The target was the surface-adhesin protein E-like domain-containing protein from Burkholderiaceae.

Target sequence: MMKTRLKLLITCLFTLSSSFAFGAWDELGSNEFITVLIDKSSIKKSGDKVQVLSMLDLKKPGVEPKTKSPVNSIIGLNEYHCGQVQYRPLEVKFMSGKRGTGKVVEDIKTPDSSFEAIASGDWPAGVYNLACRPN

Starting nanobody, numbered sequentially along the chain: EVQLVESGGGLVQPGGSLTLSCAASGFSSSASIIAWYRQAPGKKRELVAGIRPYGVLTYMDSVKGRFTISRDNAKNSVYLQMNSLRAEDTAVYYCATYSKLGADAKMVWGQGTLVTVSS

Predicted structure:
């Protein structure tokens, strides 16, 4: 009569929020309408220009004007002209969820967009300051 | 420095239409958040419609389908087309922008334009 009864139950509790806990996204600042985030690992320099992913996390739901669908965050690939203090959008993804989650509501590519000036304190300024910094 | 000047307010009958204009100077139109607010007598100022970066629109529920916000970047101007006007739309309408982040984040307001919808 030999009974070996050893059952060790290890309950692994995985949080569903882990993507934000390991986040590629650093907060740069906010106002009443948006929080601005940068993906520093996305910074790609080419001469006096740099490309970088940024996110606008919307504090109030918006409406994408073409589809009329709800938008809660926007992920943008933007190009910065570092010497001229200008930027332009190259691609914009409108996301249905906060913090870049949910469905891609619309994905707009604008490879020939024009540069525009960056004013001090506007949302692109913080991204510019990090992305255009000398290493 | 940002300056905002509203125009286009006036007296209109219920069911009528009116276009408000907001001429802006001193801001980047694609980076700025610009919006229309209104304040009726005895009420708090409330957001009516807004344009956020990348053209994302916001409307309060009671004006959806009746009001349209639009921007003309060449003129640095924002418009509010108001259709099917109702008595409860009577208010002073303000253009406002929110261009800064962090501790310097403040609304910049125009002086307002009165819209009266009289039955």

Every structure and binding outcome here was predicted by computation, and none came from an experiment.

## Design 1: position 98

With proline in place of the binder's Tyr98, in CDR3, predicted engagement of the target intensified greatly, and this design became the incumbent. Tyrosine had rested against target Asn31, Glu32 and Phe33. Proline kept Asn31 and Phe33, while binder Ala35 reached Phe33 and binder Met107 picked up Glu32. Binder Lys100 lost its contacts. The compact ring may have let the nanobody settle more closely around the target's Phe33.

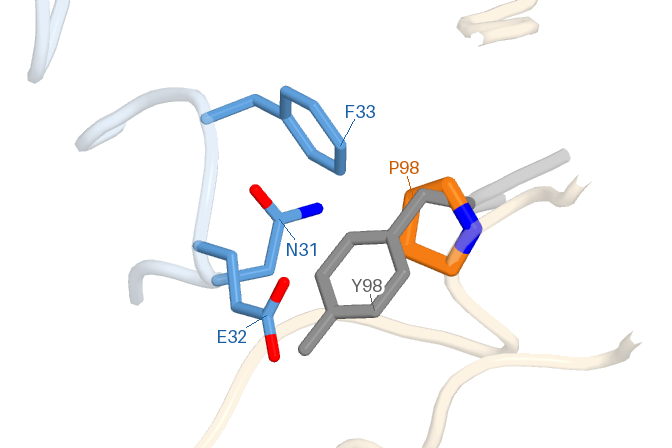
Proline (orange) in place of Tyr98 (gray), with target Asn31, Glu32 and Phe33 (blue). Only one of the repeated predictions is pictured each time, with dashes for its possible hydrogen bonds; the text follows the consensus of the predictions, so the two can differ.

## Design 2: positions 28 and 52

Introducing arginine in place of Ser28 and leucine in place of Arg52 increased predicted affinity, and both were carried forward. Neither residue at CDR1 position 28 held a steady contact. In CDR2, leucine gave up arginine's hydrogen bond to the backbone of target Lys60 but stayed against target Phe33 and Leu58. Binder Leu47 also joined the interface. Leucine plausibly suited this nonpolar patch, although neither replacement was tried alone.

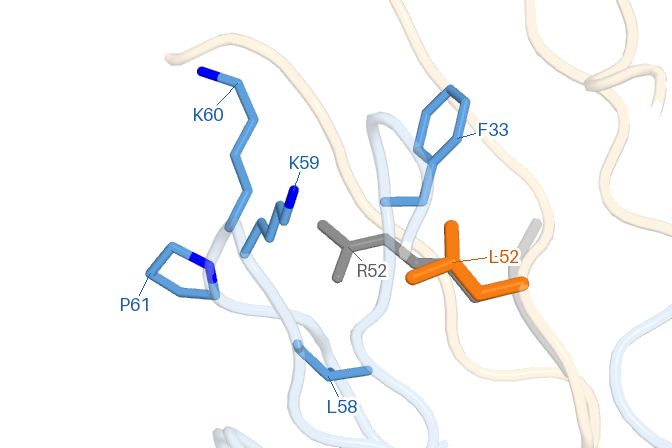
Leucine in place of Arg52, with target Phe33, Leu58 and Lys60.

## Design 3: position 54

In terms of modelled binding, leucine in place of Tyr54 was neither a gain nor a loss, so the incumbent stayed. This CDR2 tyrosine had sat among target Leu56, Ile74, Val92, Phe94 and Trp123, hydrogen-bonding to Asn78. Leucine retained only Ile74, Val92 and Phe94. New packing by binder Pro53 and Val56 may have compensated.

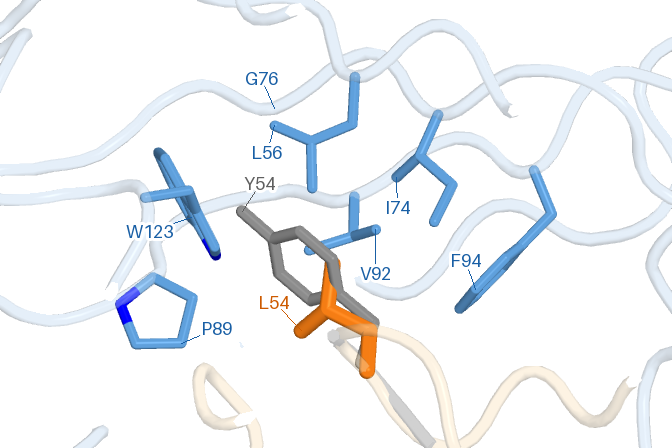
Leucine in place of Tyr54, with target Leu56, Ile74, Val92, Phe94 and Trp123.

## Design 4: positions 54 and 57

The binding prediction for leucine in place of Tyr54 together with aspartate in place of Leu57 was a loss, and the pair was dropped. Position 57, in CDR2, kept its backbone hydrogen bond with target Val63, but binder Leu101 lost target Asn31 and Trp123. Since Leu54 alone had been neutral, the aspartate was implicated, by itself or in combination. Its charge may have been costly beside a nonpolar surface.

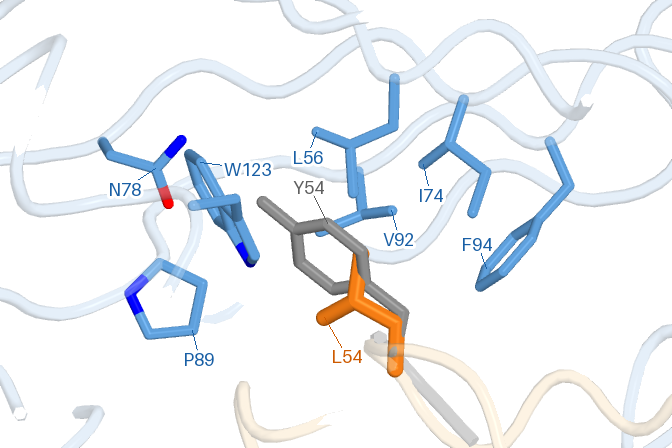
Leucine in place of Tyr54, with target Ile74, Asn78, Val92 and Phe94.

## Design 5: position 102

Once glutamine stood in place of Gly102, in CDR3, the computed interaction remained about as strong as in the incumbent, which was retained. Both residues hydrogen-bonded to target Ser30 backbone to backbone, an arrangement that needs no particular side chain. An added backbone bond from binder Ala103 to the same serine brought no evident benefit.

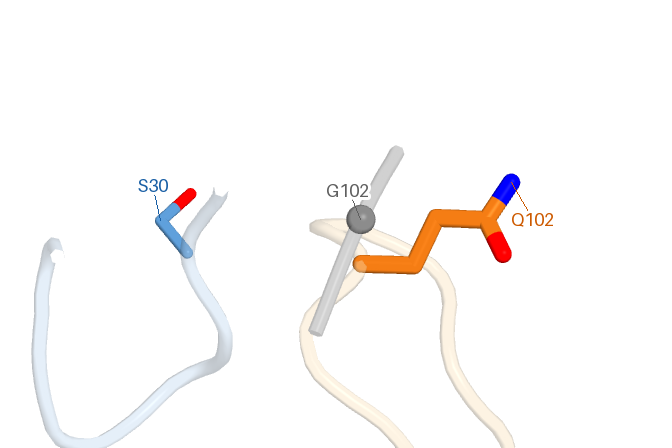
Glutamine in place of Gly102, with target Ser30.

## Design 6: positions 56 and 101

All told, the design with alanine in place of Val56 and tyrosine in place of Leu101 was predicted to bind no differently, and neither was kept. In CDR2, valine had packed against target Gly62, Ile74 and Phe94, whereas alanine only grazed that area. In CDR3, tyrosine covered leucine's patch, including target Val36 and Trp123, and extended to Gly121 and Asp122. The effects may have cancelled, or both may have been small.

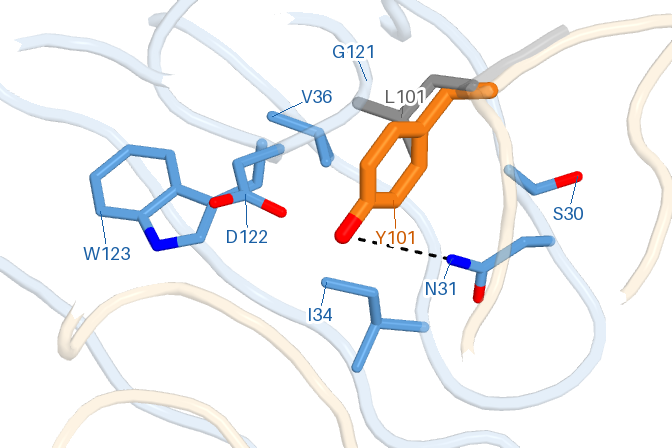
Tyrosine in place of Leu101, with target Val36, Gly121, Asp122 and Trp123.

## Design 7: position 55

With valine in place of Gly55, modelled engagement persisted essentially unchanged, and the incumbent stood. This CDR2 glycine had only brushed target Val63 and Pro65. Valine leaned on Pro65, while binder Leu47 lost target Lys60. There was apparently room for a side chain here, but little reward.

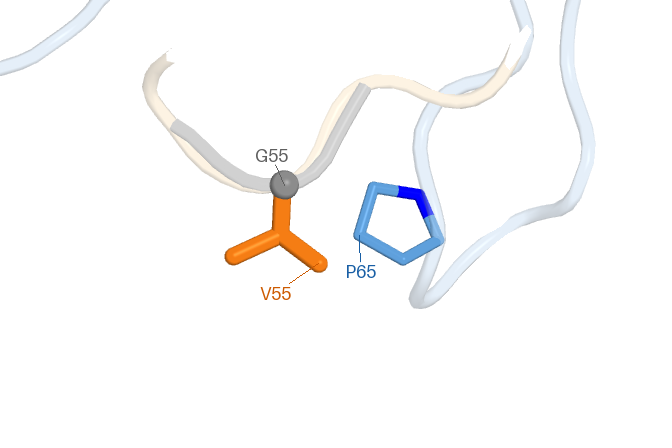
Valine in place of Gly55, with target Pro65.

## Design 8: position 54

Introducing isoleucine in place of Tyr54 left expected affinity about the same, so tyrosine remained. Of the tyrosine's target partners, isoleucine held only Val92 and Phe94. Meanwhile binder Pro53 gained target Ile34, and binder Thr58 gained target Lys60. As with leucine, partly filling this hydrophobic pocket seemed sufficient.

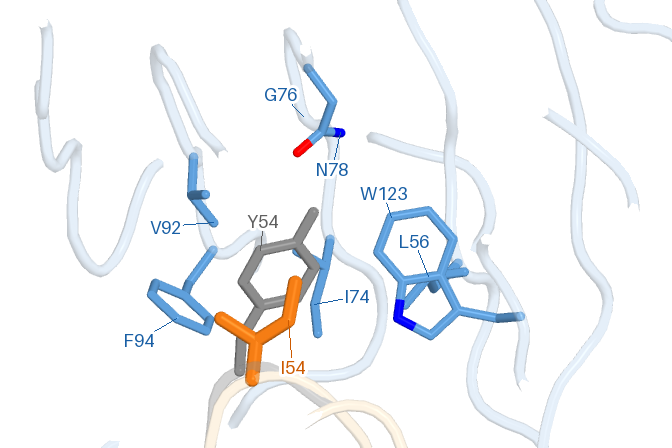
Isoleucine in place of Tyr54, with target Asn78, Val92, Phe94 and Trp123.

## Design 9: positions 52 and 102

For predicted binding, aspartate in place of Leu52 with asparagine in place of Gly102 was a large step backward, and both were discarded. Leucine had lain against target Phe33 and Leu58, while aspartate scarcely reached Leu58 and Ile74. The binder's CDR1 also lost hydrogen bonds from Ser30 and Ser32, although its Arg28 gained a salt bridge to target Glu116.

Asparagine preserved the backbone bond to target Ser30, as the harmless glutamine had. The likelier cause was therefore a charge placed in a hydrophobic patch, though the aspartate was not tested alone.

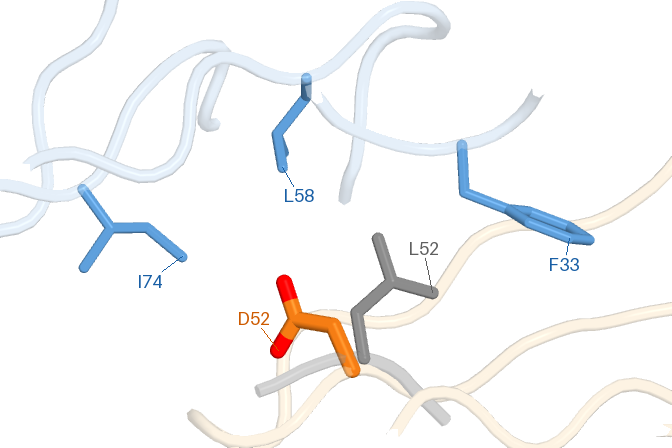
Aspartate in place of Leu52, with target Phe33, Leu58 and Ile74.

## Design 10: positions 31 and 33

The computed verdict on proline in place of Ala31 and leucine in place of Ile33, both in CDR1, was a loss of binding, so the incumbent stayed. Alanine had rested on target Pro124, but proline merely skimmed Asp122. Leucine kept isoleucine's contacts with target Phe33 and Ile34. Binder Ser30 lost its hydrogen bond to target Glu116. Proline may have distorted the loop, but the replacements' effects could not be separated.

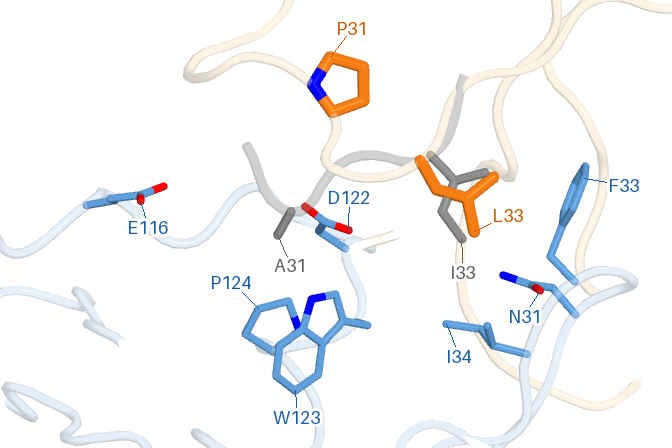
Proline in place of Ala31 and leucine in place of Ile33, with target Phe33, Ile34, Asp122 and Pro124.

## Design 11: position 102

Once phenylalanine was put in place of Gly102, predicted binding strength was preserved, and the incumbent kept its glycine. The backbone bond to target Ser30 gave way to packing against target Leu28, Gly29 and Val36, while binder Leu101 lost target Gly29 and Ser30. This looked like an even trade.

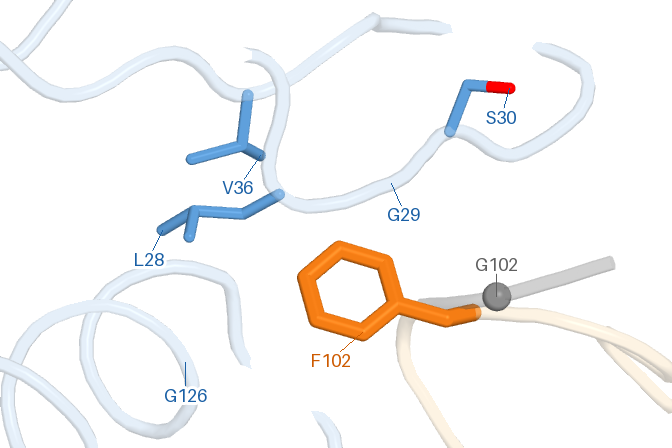
Phenylalanine in place of Gly102, with target Leu28, Gly29, Ser30 and Val36.

## Design 12: position 28

Overall, the design with tyrosine in place of Arg28 was expected to bind no differently, and it was set aside. Neither side chain made lasting contact with the target, which probably explained the indifference. Elsewhere, binder Phe27 gained target Ile118, and binder Leu52 lost target Phe33.

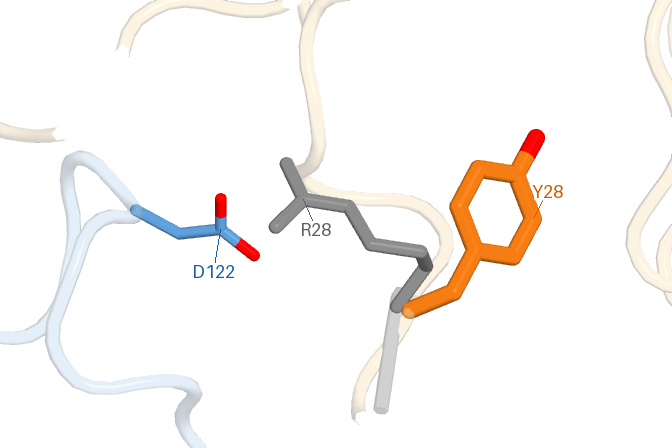
Tyrosine in place of Arg28, with target Asp122.

## Design 13: position 29

With glycine in place of Ser29, in CDR1, computed engagement held steady, and the incumbent remained. Serine had hydrogen-bonded to target Asp122, whereas glycine made only glancing contact with Glu116. Its neighbours may have made up the difference: the backbone of binder Ser30 bonded to Glu116, and binder Ala31 met Asp122.

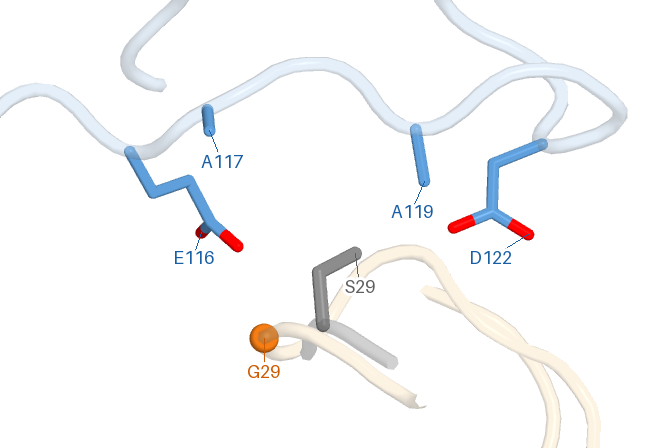
Glycine in place of Ser29, with target Glu116 and Asp122.

## Design 14: position 101

Introducing valine in place of Leu101 increased predicted affinity, making this design the incumbent. Valine kept target Gly29, Ser30, Val36 and Trp123 but released Asn31 and Ile34. The backbone of binder Lys100 gained a hydrogen bond to target Asn31, while binder Tyr37 lost its bond to target Glu32. The shorter, beta-branched side chain may have seated the CDR3 backbone better, despite covering less of the target.

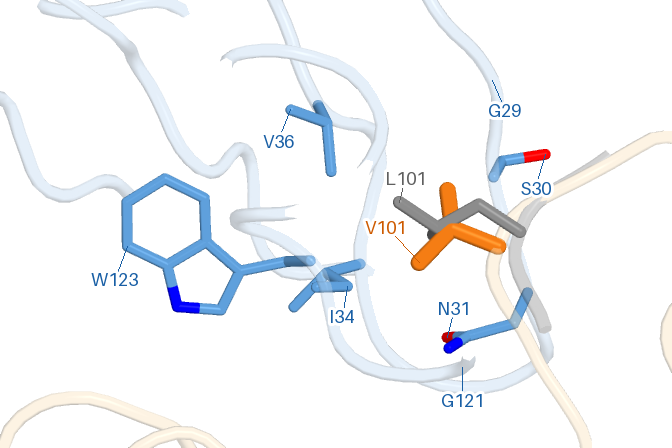
Valine in place of Leu101, with target Gly29, Ser30, Asn31, Val36 and Trp123.

## Design 15: position 53

In modelled binding, tryptophan in place of Pro53 was a step backward from the incumbent, and proline was retained. Tryptophan kept proline's contacts with target Leu56 and Trp123 and added Phe33 and Ile34. However, binder Ile33 lost target Ile34, and binder Phe27 lost target Ala117 and Ala119. The bulky ring may have displaced CDR1, or CDR2 may have needed proline's rigidity.

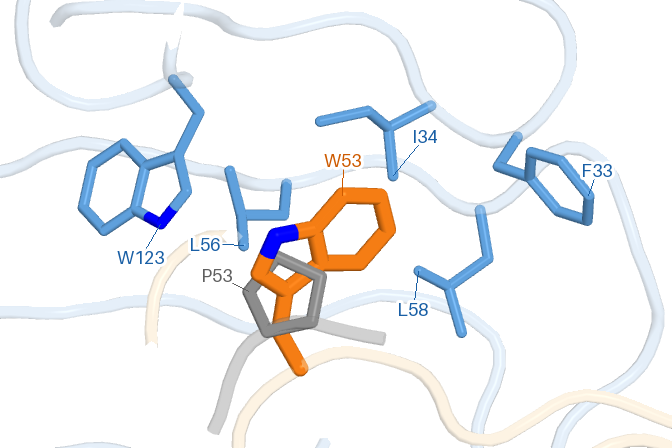
Tryptophan in place of Pro53, with target Phe33, Ile34, Leu56 and Trp123.

## Design 16: position 31

The binding prediction for glutamine in place of Ala31 was no appreciable change, so alanine stayed. Glutamine exchanged alanine's packing on target Pro124 for contact with Tyr87 and hydrogen bonds to Tyr87 and Trp123. Polar groups must shed water to form such bonds, a cost that may have offset the benefit.

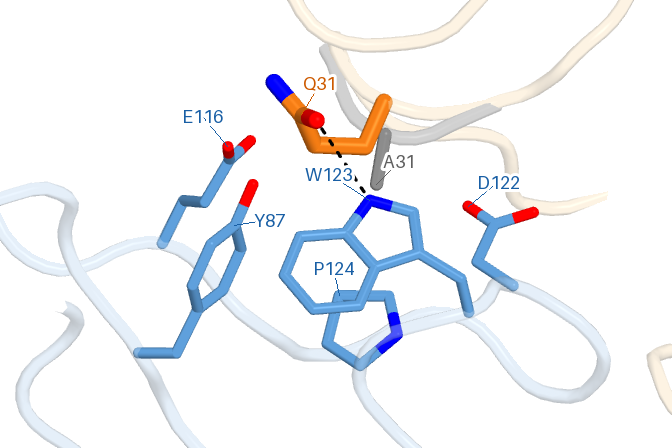
Glutamine in place of Ala31, with target Tyr87, Trp123 and Pro124.

## Design 17: position 54

Once asparagine stood in place of Tyr54, the computed interaction was about as strong as before, and the incumbent was kept. Asparagine held target Val92 and Phe94 but lost the tyrosine's other partners, while binder Thr58 and Tyr59 gained target Lys60 and Val63, respectively. Even a small polar residue was thus tolerated, suggesting that this pocket contributed less than its many contacts implied.

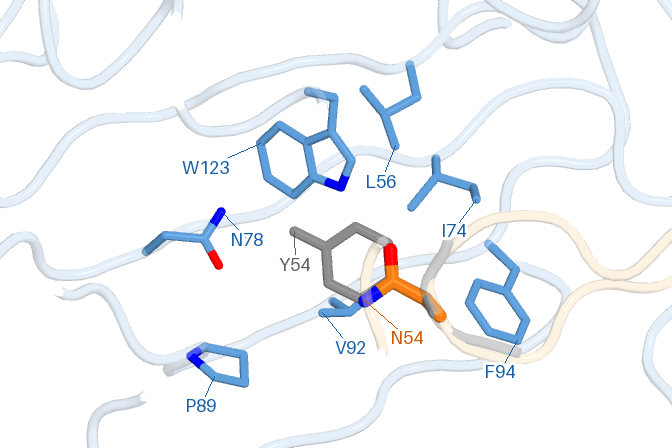
Asparagine in place of Tyr54, with target Asn78, Val92, Phe94 and Trp123.

## The nanobody and its target

Design 14 was the best overall, with predicted binding far better than the start. It carried arginine in place of Ser28, leucine in place of Arg52, proline in place of Tyr98 and valine in place of Leu101.

Its sequence: EVQLVESGGGLVQPGGSLTLSCAASGFRSSASIIAWYRQAPGKKRELVAGILPYGVLTYMDSVKGRFTISRDNAKNSVYLQMNSLRAEDTAVYYCATPSKVGADAKMVWGQGTLVTVSS

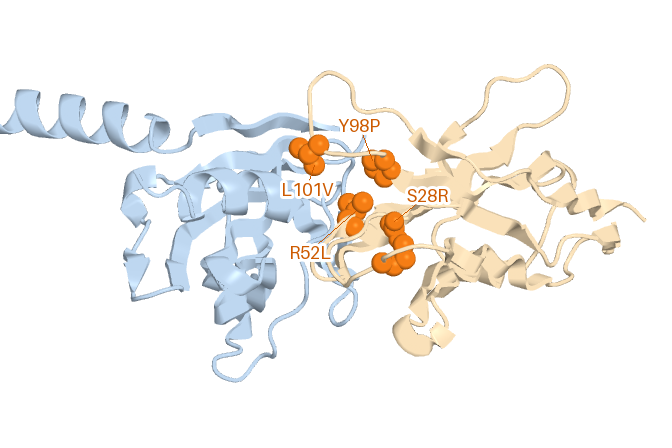
The final complex, with the target pale blue, the binder pale orange and side chains differing from the start as orange spheres.

The predictions favored compact, nonpolar side chains around the target's Phe33 and Trp123. Binder Leu52 and Pro98 met Phe33, helped by Ile33, Ala35, Tyr37, Leu47 and Met107, while binder Pro53 and Val101 met Trp123. Around this core, binder positions 57 and 102 made backbone hydrogen bonds, and the CDR1 serines bonded to target Glu116 and Asp122. Binder positions 28, 29, 54, 55 and 102 accepted the single replacements tried without benefit, as position 31 accepted glutamine.

The predictions disfavored tryptophan's bulk at binder position 53. On the less direct evidence of paired replacements, they also argued against aspartate at 52 or 57, and against proline at 31 combined with leucine at 33. They favored a close fit of modest side chains over simply touching more of the target.